# Residue replacements in a minibinder against a ribonuclease P protein

The target is the protein component of ribonuclease P, the enzyme that trims precursor tRNA, from a Campylobacterales bacterium.

Target sequence: MKTTKDFNRVYKNSKTVHTSQFVLFYQADIEEYKIGIVASKKVGNAICRNRAKRLLRSHFLNHIEQLKTGYYILVAKPSLLDSDYNRITKIFFNSFNRLNTMKQ

The site covers the target's strand from Tyr33 to Ala39, the neighboring sheet, and helices bearing Phe7 and Val10 in one region and Arg49, Lys53 and Arg57 in another. The binder has 77 residues.

Starting binder sequence: QSSLEKGRATITDLETGKSVEMDVFSIDVDGDRVSIPLGTKEELKKLLYRNYSSSSAKFKVKSDDKEIDFEFIELNQ

Predicted starting complex, target first:
């Protein structure tokens, strides 16, 4: 197991934003886009979890051209499924700004 | 988050059913710990014998009595 170095890189180079609908984690130390999309049983059954993951994927990809490279982890919360799509778009934009992930 | 913790979990590829035990790190979500694979994407690629360049891969991550769906997407620009 050679992951102590990898854990230290994650710890040193990552930030997290918590919202009511999702958690967004960003690690800045790579020069490509890598995305993890997560749903737990708290979100619901398999149908609910798949829908939550698709919503997160859609929102992330809609912003990707404006985002810096890095490793992004998006974790669904239950309320994501009951939230207005356009409202979630605005919350993502604010979250990306809070993480300093926007280009320029 | 000062509480990032290293741990171990069983990662199961939902397409093949193959499993591996590997290190994870945890993110706090409303008081619950959510475990994310720690380590390189190359390790996952080798275990799964897959090409990740333009497609997603779906996993179950089980640590203790908790289980999450994890979808990995790798994009090149």
């Amino acid at each position: 197991m050679k992951t102590t170095k990898d854990f230290n890189r994650v710890y040193k180079n990552s930030k997290t934003v918590h919202t009511s609908q999702f958690v967004l984690f960003y690690q800045a130390d790579i020069e490509e886009y890598k995305i993890g999309i997560v749903a737990s049983k708290k979100v619901g059954n398999a149908i609910c979890r798949n829908r939550a993951k698709r919503l997160l994927r859609s929102h992330f990809l809609n912003h990707i051209e404006q985002l810096k490279t890095g490793y992004y982890i998006l974790v669904a919360k239950p309320s994501l499924l009951d939230s207005d799509y356009n409202r979630i778009t605005k919350i993502f934009f604010n979250s990306f700004n809070r993480l300093n992930t926007m280009k320029q | 988050q000062s509480s990032l913790e290293k741990g171990r979990a069983t990662i199961t590829d939902l397409e093949t059913g193959k499993s591996v035990e590997m290190d994870v790190f945890s993110i706090d979500v409303d008081g619950d710990r959510v475990s994310i694979p720690l380590g390189t994407k190359e390790e996952l690629k080798k275990l799964l014998y897959r090409n990740y360049s333009s497609s997603s891969a779906k996993f179950k991550v089980k640590s203790d009595d908790k289980e999450i769906d994890f979808e990995f997407i790798e994009l090149n620009q």

All structures and outcomes here come from computation, and no affinity has been measured. Each mutant is compared with the working design, the best binder up to that point, and its replacements are discarded unless stated otherwise.

1. Leu4 to Ile, Lys41 to Glu, Ile68 to Val and Glu74 to Val have a neutral predicted effect on binding. Binder Ile4 keeps target Tyr11 and adds target Phe25, while binder Val68 still meets target Val38 and Ser40. The salt bridge to target Lys34 passes from binder position 74 to Glu41, which also hydrogen-bonds to target Tyr71. Binder Leu75 loses its backbone bond to target Tyr33, so gains and losses may cancel.

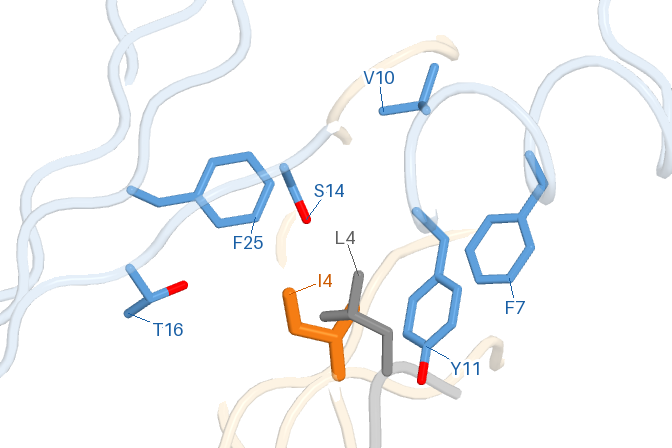
Leu4 to Ile near target Phe7, Tyr11 and Phe25, with the old side chain gray, the new one orange and target residues blue. Each close-up shows one of several predicted models, with close polar atoms joined by dashes; the text goes by what most predictions agree on, which may be fewer bonds.

2. Lys6 to Pro and Asp32 to Glu on the binder move predicted binding up, and both are carried forward. Binder Pro6 rests against target Phe7, as the lysine did. The longer binder Glu32 stays against target Lys42 but trades that salt bridge for a hydrogen bond to target Ser40. The new bond may help, as may removing a positive charge near a basic target, but the two effects cannot be separated.

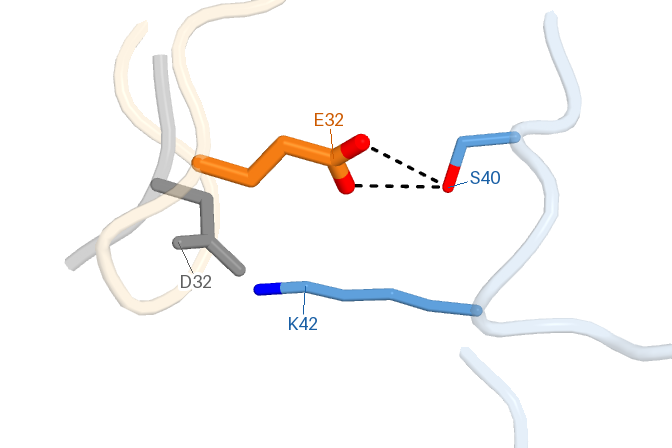
Asp32 to Glu beside target Ser40 and Lys42.

3. The affinity of the mutant with Pro6 to Lys, Asp28 to Glu, Glu32 to Thr and Glu71 to Ser probably sinks below that of the working design. Binder Thr32 loses the bond to target Ser40. Binder Ser71 keeps its backbone pairing with target Ile37 but exchanges a salt bridge to target Arg57 for a hydrogen bond to target Lys53. Contacts at binder positions 6 and 28 are unchanged. Losing acidic groups opposite basic ones is a plausible cause.

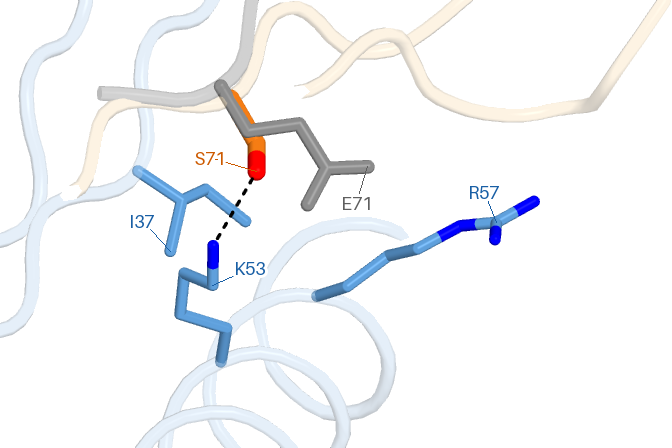
Glu71 to Ser with target Ile37, Lys53 and Arg57.

4. With Ile27 to Met and Phe72 to Lys, predicted binding comes out far weaker. The mutant cannot be placed reliably on the target, so its contacts are unknown. In the working design, binder Ile27 touches target Phe25 and binder Phe72 lies against target Lys34. A lysine there could be repelled, and flexible methionine may fit less well than branched isoleucine.

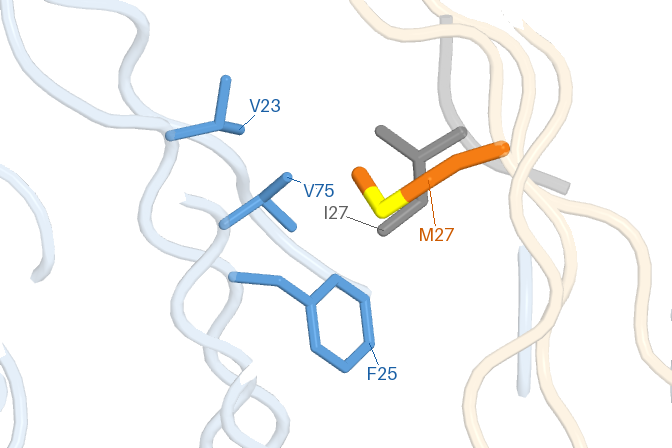
Ile27 to Met near target Val23, Phe25 and Val75.

5. Asp30 to Lys, Val34 to Ile, Ile73 to Leu and Gln77 to Glu are predicted to be unfavorable for binding. Binder Ile34 and Leu73 retain their predecessors' contacts, and position 77 stays off the target. The clearest change is at binder position 30, where a salt bridge to target Lys77 gives way to a lysine grazing target Lys42 and Lys77. This charge reversal is the likeliest cause, though it is not tested alone.

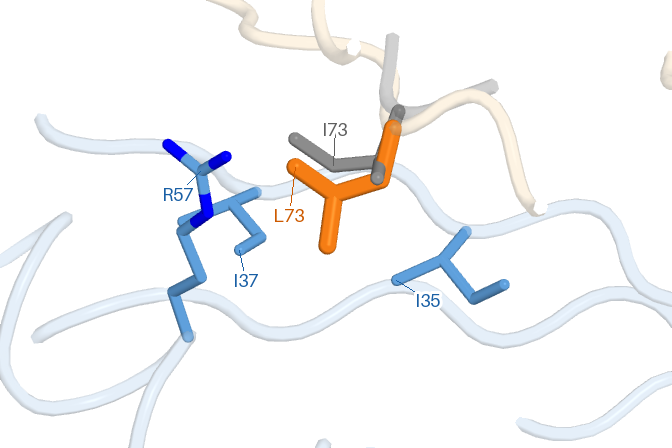
Ile73 to Leu with target Ile35, Ile37 and Arg57.

6. Val34 to Ala and Asp69 to His on the binder send predicted binding sharply down, and no dependable complex is modelled. Binder Val34 normally contacts target Val75, while binder Asp69 pairs its backbone with target Ala39 and forms salt bridges to target Arg49 and Lys53. Alanine offers less nonpolar surface and histidine lacks the negative charge, so either could be responsible.

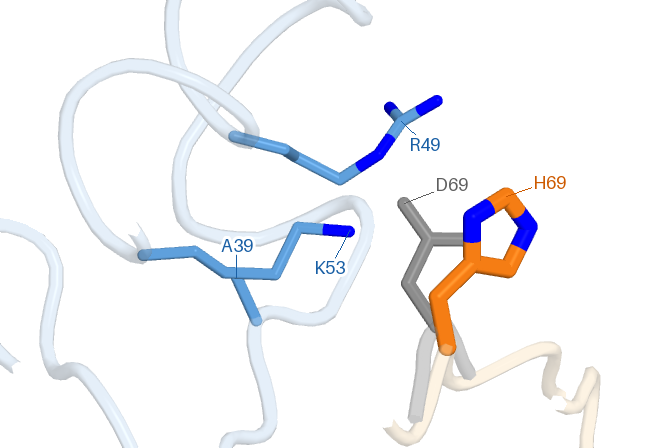
Asp69 to His with target Ala39, Arg49 and Lys53.

7. The Glu74 to Ile mutant's affinity probably rises above that of the working design, and the replacement is kept. Neither side chain holds a lasting contact with the target, so the effect appears indirect. Elsewhere, the backbones of binder Pro37 and Gly39 gain hydrogen bonds to target Tyr71 and Gln27, respectively, and binder Thr40 takes over from Leu38 against target Asp6. Isoleucine may steady the end of the preceding binder strand.

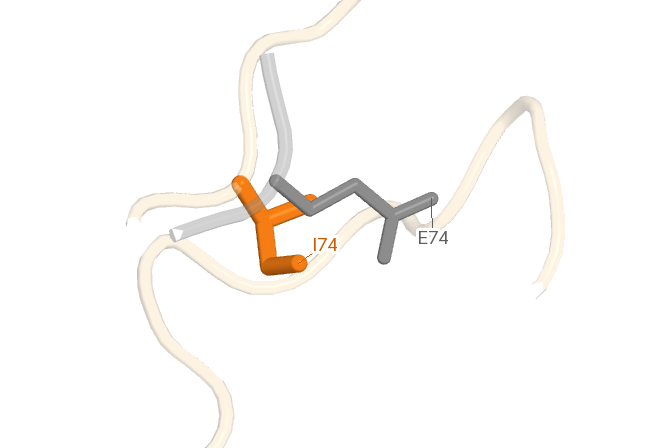
Glu74 to Ile, with no target residue near enough to be drawn.

8. With Phe25 to Leu, modelled binding comes out far weaker. The leucine still touches target Phe7 and Phe25, but binder Gly39 loses its bond to target Gln27, binder Leu44 leaves target Tyr71, and binder Asp69 loses its salt bridge to target Lys53. Since this replacement is made alone, it suggests that a broad aromatic ring against the target's phenylalanines helps seat the whole binder.

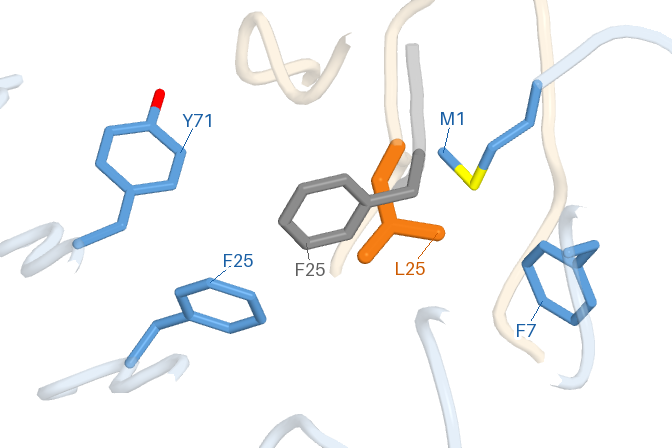
Phe25 to Leu near target Phe7, Phe25 and Tyr71.

9. Leu75 to Lys has a strongly unfavorable predicted effect. Binder Leu75 lies against target Tyr33 and Ile35, whereas the lysine keeps target Tyr33 but leaves Ile35 for Ile64. Binder Gly39, Thr40 and Leu44 also lose contacts. A long, charged side chain appears poorly suited to this largely nonpolar patch.

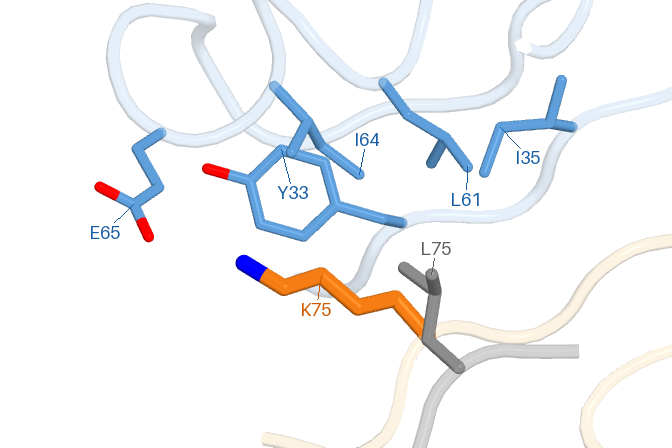
Leu75 to Lys among target Tyr33, Ile35, Leu61 and Ile64.

10. Ser2 to Lys, Ile27 to Phe, Leu44 to Lys and Leu75 to Tyr on the binder take predicted binding far down. Binder Phe27 adds target His18 and Val23, and binder Lys44 gains polar links to target Gln27 and Asp29. However, binder Lys2 leaves target His18, and binder Tyr75 shifts from target Tyr33 and Ile35 to Leu61 and Ile64. Binder Phe25 and Val34 also lose target Phe25 and Val75, respectively. The larger side chains may disturb the existing fit.

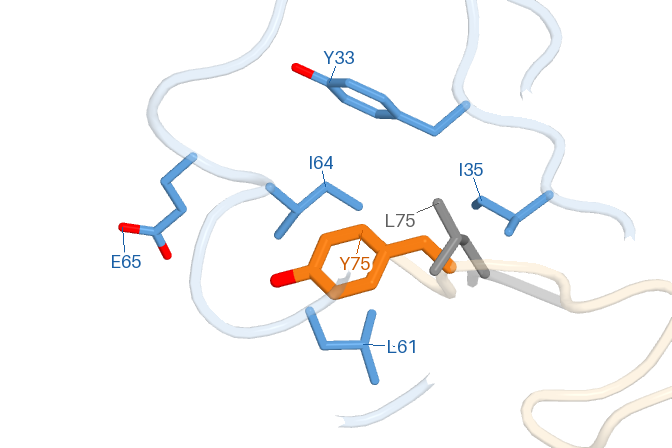
Leu75 to Tyr among target Tyr33, Ile35, Leu61 and Ile64.

11. The affinity of the mutant with Leu38 to Asp, Arg50 to Lys, Glu71 to Ser and Phe72 to His probably falls far below that of the working design. Its placement is too uncertain to assign contacts. Binder Leu38 had touched target Phe7 and Val10, binder Phe72 had met target Ile35, and binder Glu71 had formed salt bridges to target Lys53 and Arg57. Binder Arg50 had no lasting contact. Both lost nonpolar surface and lost charge pairing could contribute.

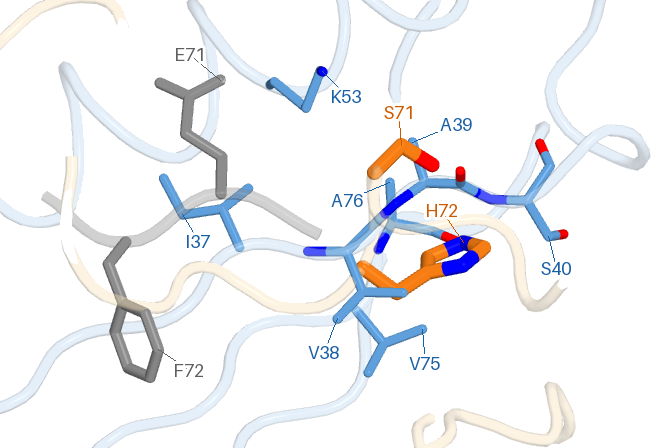
Glu71 to Ser and Phe72 to His, overlaid on the working design's pose near target Ile37, Val38, Ala39 and Lys53.

12. With Leu4 to Ile, Asp23 to Asn, Ile68 to Val and Asn76 to Lys, predicted binding comes out stronger, and all four enter the working design. Binder Ile4 moves from target Tyr11 and Phe25 to Phe7. Binder Asn23 gives up a bond to the backbone of target Lys2, which gains a salt bridge to binder Glu42. Contacts at binder positions 68 and 76 are unchanged. Ile4 and Val68 also appear in the neutral mutant 1, and no single replacement can be credited.

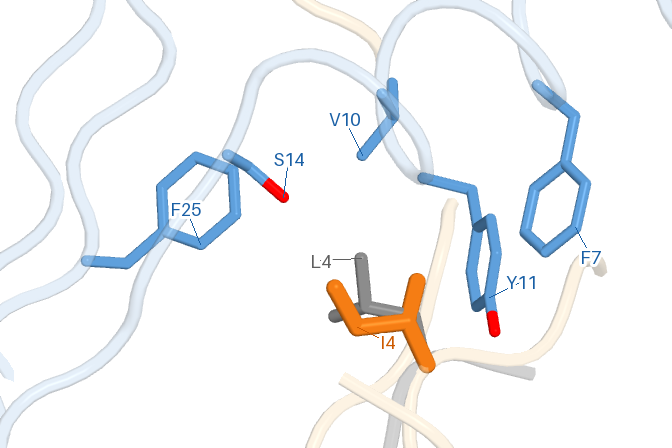
Leu4 to Ile near target Phe7, Val10, Tyr11 and Phe25.

13. Asn23 to Thr, Leu44 to Tyr, Ser55 to Trp and Asp69 to Glu are predicted to be very unfavorable for binding. Binder Thr23, Tyr44 and Trp55 make no persistent target contact, which costs position 44 its contact with target Lys34. Binder Glu69 keeps the salt bridge to target Lys53 but loses target Arg49 and the backbone bond to target Ala39. Side-chain length, as well as charge, may therefore matter here.

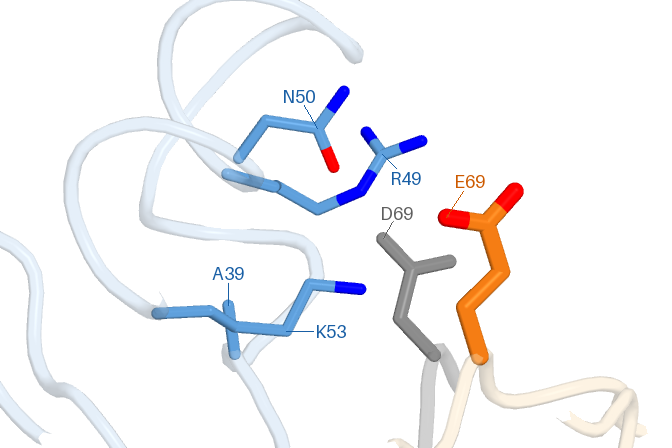
Asp69 to Glu with target Ala39, Arg49, Asn50 and Lys53.

14. Ser2 to Asp, Pro6 to Ser, Glu32 to Asp and Leu75 to Arg on the binder bring predicted binding down. Binder Asp2 bonds to target His18, and binder Ser6 still meets target Phe7. Binder Asp32 swaps the target Ser40 bond for a salt bridge to target Lys42. Binder Arg75 pairs with target Glu65 but abandons target Tyr33 and Ile35. As with lysine and tyrosine at this position, losing target Ile35 may be part of the cost.

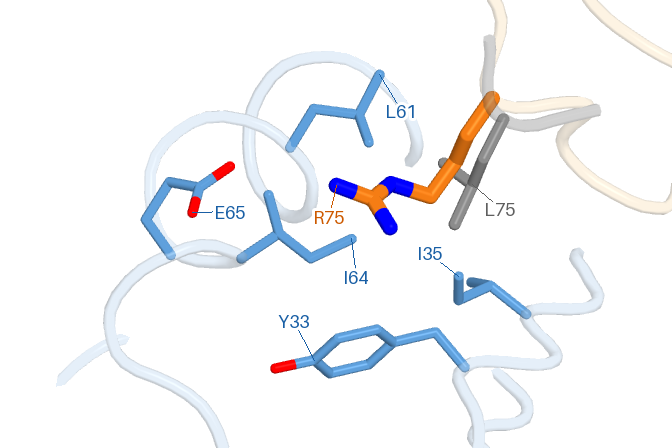
Leu75 to Arg with target Tyr33, Ile35, Ile64 and Glu65.

15. The affinity of the Phe70 to Val and Phe72 to Leu mutant probably sinks far below that of the working design. Binder Phe70 covers target Gly36, Val38 and Ile73, but valine reaches only Val38. Binder Phe72 lies against target Lys34 and Ile35, whereas leucine merely skims target Ile35 and Gly36. Glycine leaves room above the target strand, which large rings seem to fill better.

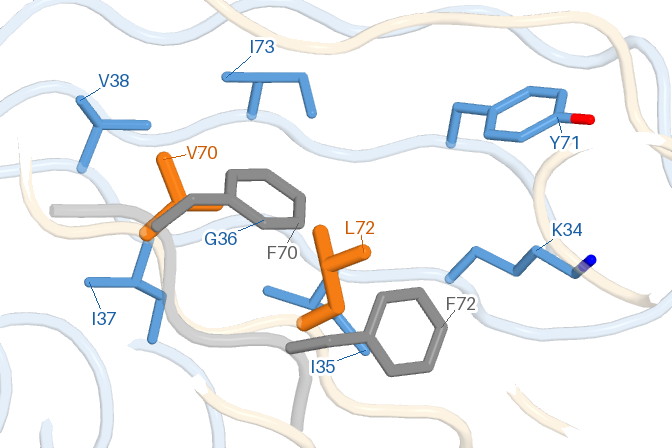
Phe70 to Val and Phe72 to Leu along target Lys34 to Val38.

16. With Ile4 to Pro, Phe25 to Met, Glu32 to Gln and Pro37 to Lys, computed binding comes out much weaker, and no trustworthy arrangement emerges. Binder Ile4 and Phe25 had both contacted target Phe7, binder Glu32 had bonded to target Ser40, and binder Pro37 to target Tyr71. Losing the ring at position 25 could suffice, given mutant 8, but the other replacements may contribute.

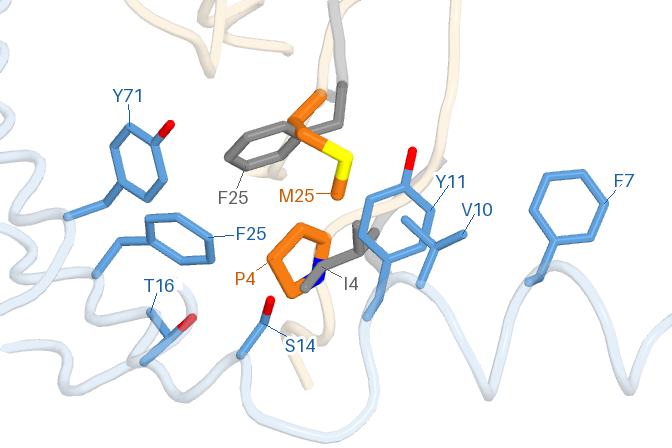
Ile4 to Pro and Phe25 to Met near target Phe7, Val10, Tyr11 and Phe25.

17. Glu42 to Asp has a neutral predicted effect on binding. The shorter acid keeps the salt bridge to target Lys2, although binder Phe25 loses contact with target Phe7. The flexible lysine can presumably adjust to either length.

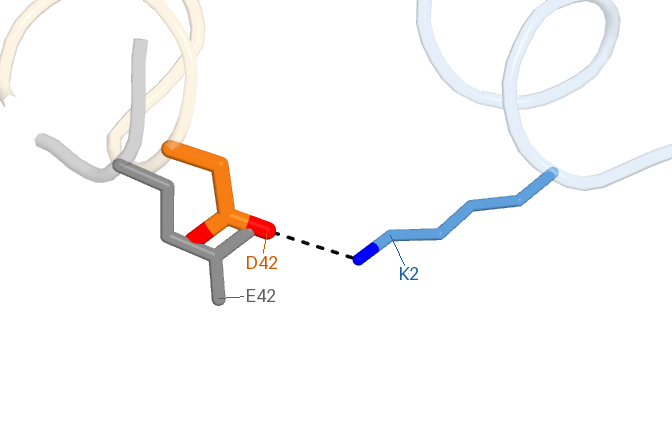
Glu42 to Asp beside target Lys2.

18. Gly39 to Lys on the binder drives predicted binding far down. Both residues only brush target Ile30 and Tyr71, so local contacts do not explain the drop. Binder Thr40 leaves target Asp6, and binder Glu42 loses its salt bridge to target Lys2. Glycine may permit a loop shape that positions these neighbors.

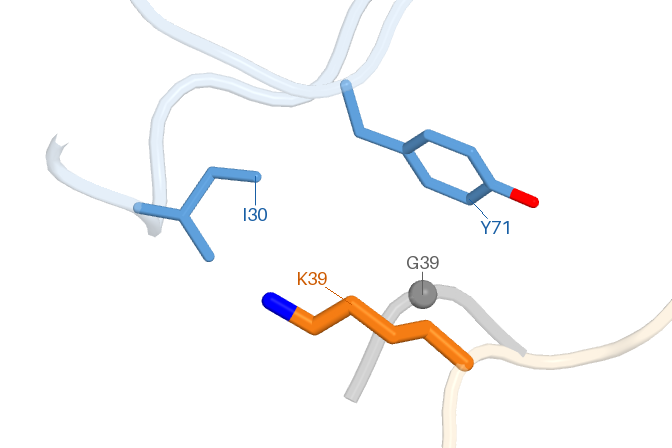
Gly39 to Lys near target Ile30 and Tyr71.

19. The affinity of the mutant with Ile36 to Val, Leu38 to Phe, Asp69 to Ser and Phe70 to Asn probably falls well below that of the working design. The binder shifts on the target. Binder Val36 keeps target Ile73, and binder Phe38 adds target Phe7, Tyr11 and Phe25. However, binder Ser69 loses the salt bridges and the pairing with target Ala39, and binder Asn70 only grazes target Val38. The extra aromatic contact apparently cannot offset these losses.

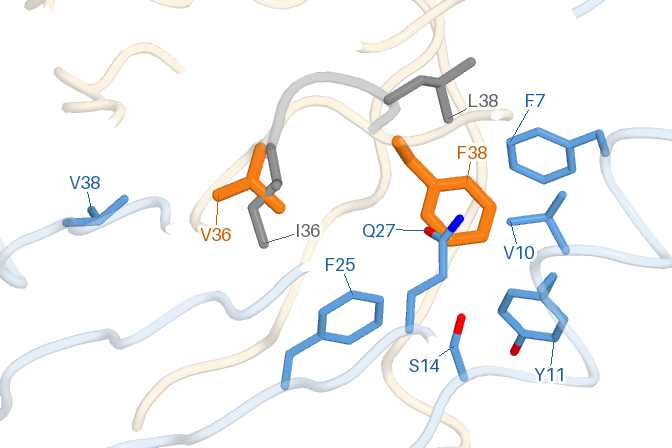
Leu38 to Phe and Ile36 to Val near target Phe7, Tyr11, Phe25 and Val38.

The best design overall is mutant 12, carrying Leu4 to Ile, Lys6 to Pro, Asp23 to Asn, Asp32 to Glu, Ile68 to Val, Glu74 to Ile and Asn76 to Lys. It is predicted to bind far better than the starting binder, with a confidently modelled interface.

Final binder sequence: QSSIEPGRATITDLETGKSVEMNVFSIDVDGERVSIPLGTKEELKKLLYRNYSSSSAKFKVKSDDKEVDFEFIILKQ

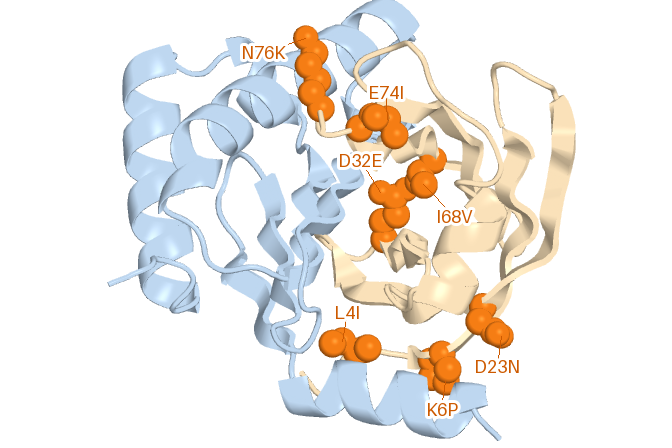
The final complex, with the target pale blue, the binder pale orange and side chains that differ from the start as orange spheres.

The predictions favor a binder strand whose positions 69, 71 and 73 pair through the backbone with target Ala39, Ile37 and Ile35. On that strand they favor aspartate at 69, facing target Arg49 and Lys53, and phenylalanines at 70 and 72, with glutamate retained at 71. This support comes from combined replacements. Single replacements give firmer support to binder Phe25 against the target's phenylalanines, Leu75 against target Tyr33 and Ile35, Gly39 in its loop, and Ile74 just beyond the strand.

Around this core, the predictions favor nonpolar binder residues at 34, 36 and 38, and acids at 30, 32 and 42, facing target Lys77, Lys42 and Lys2. Either acid serves at 42. They disfavor shrinking the interface rings, placing lysine at 39 or 75, and removing acids opposite the target's basic residues, even in mutants that gain contacts elsewhere.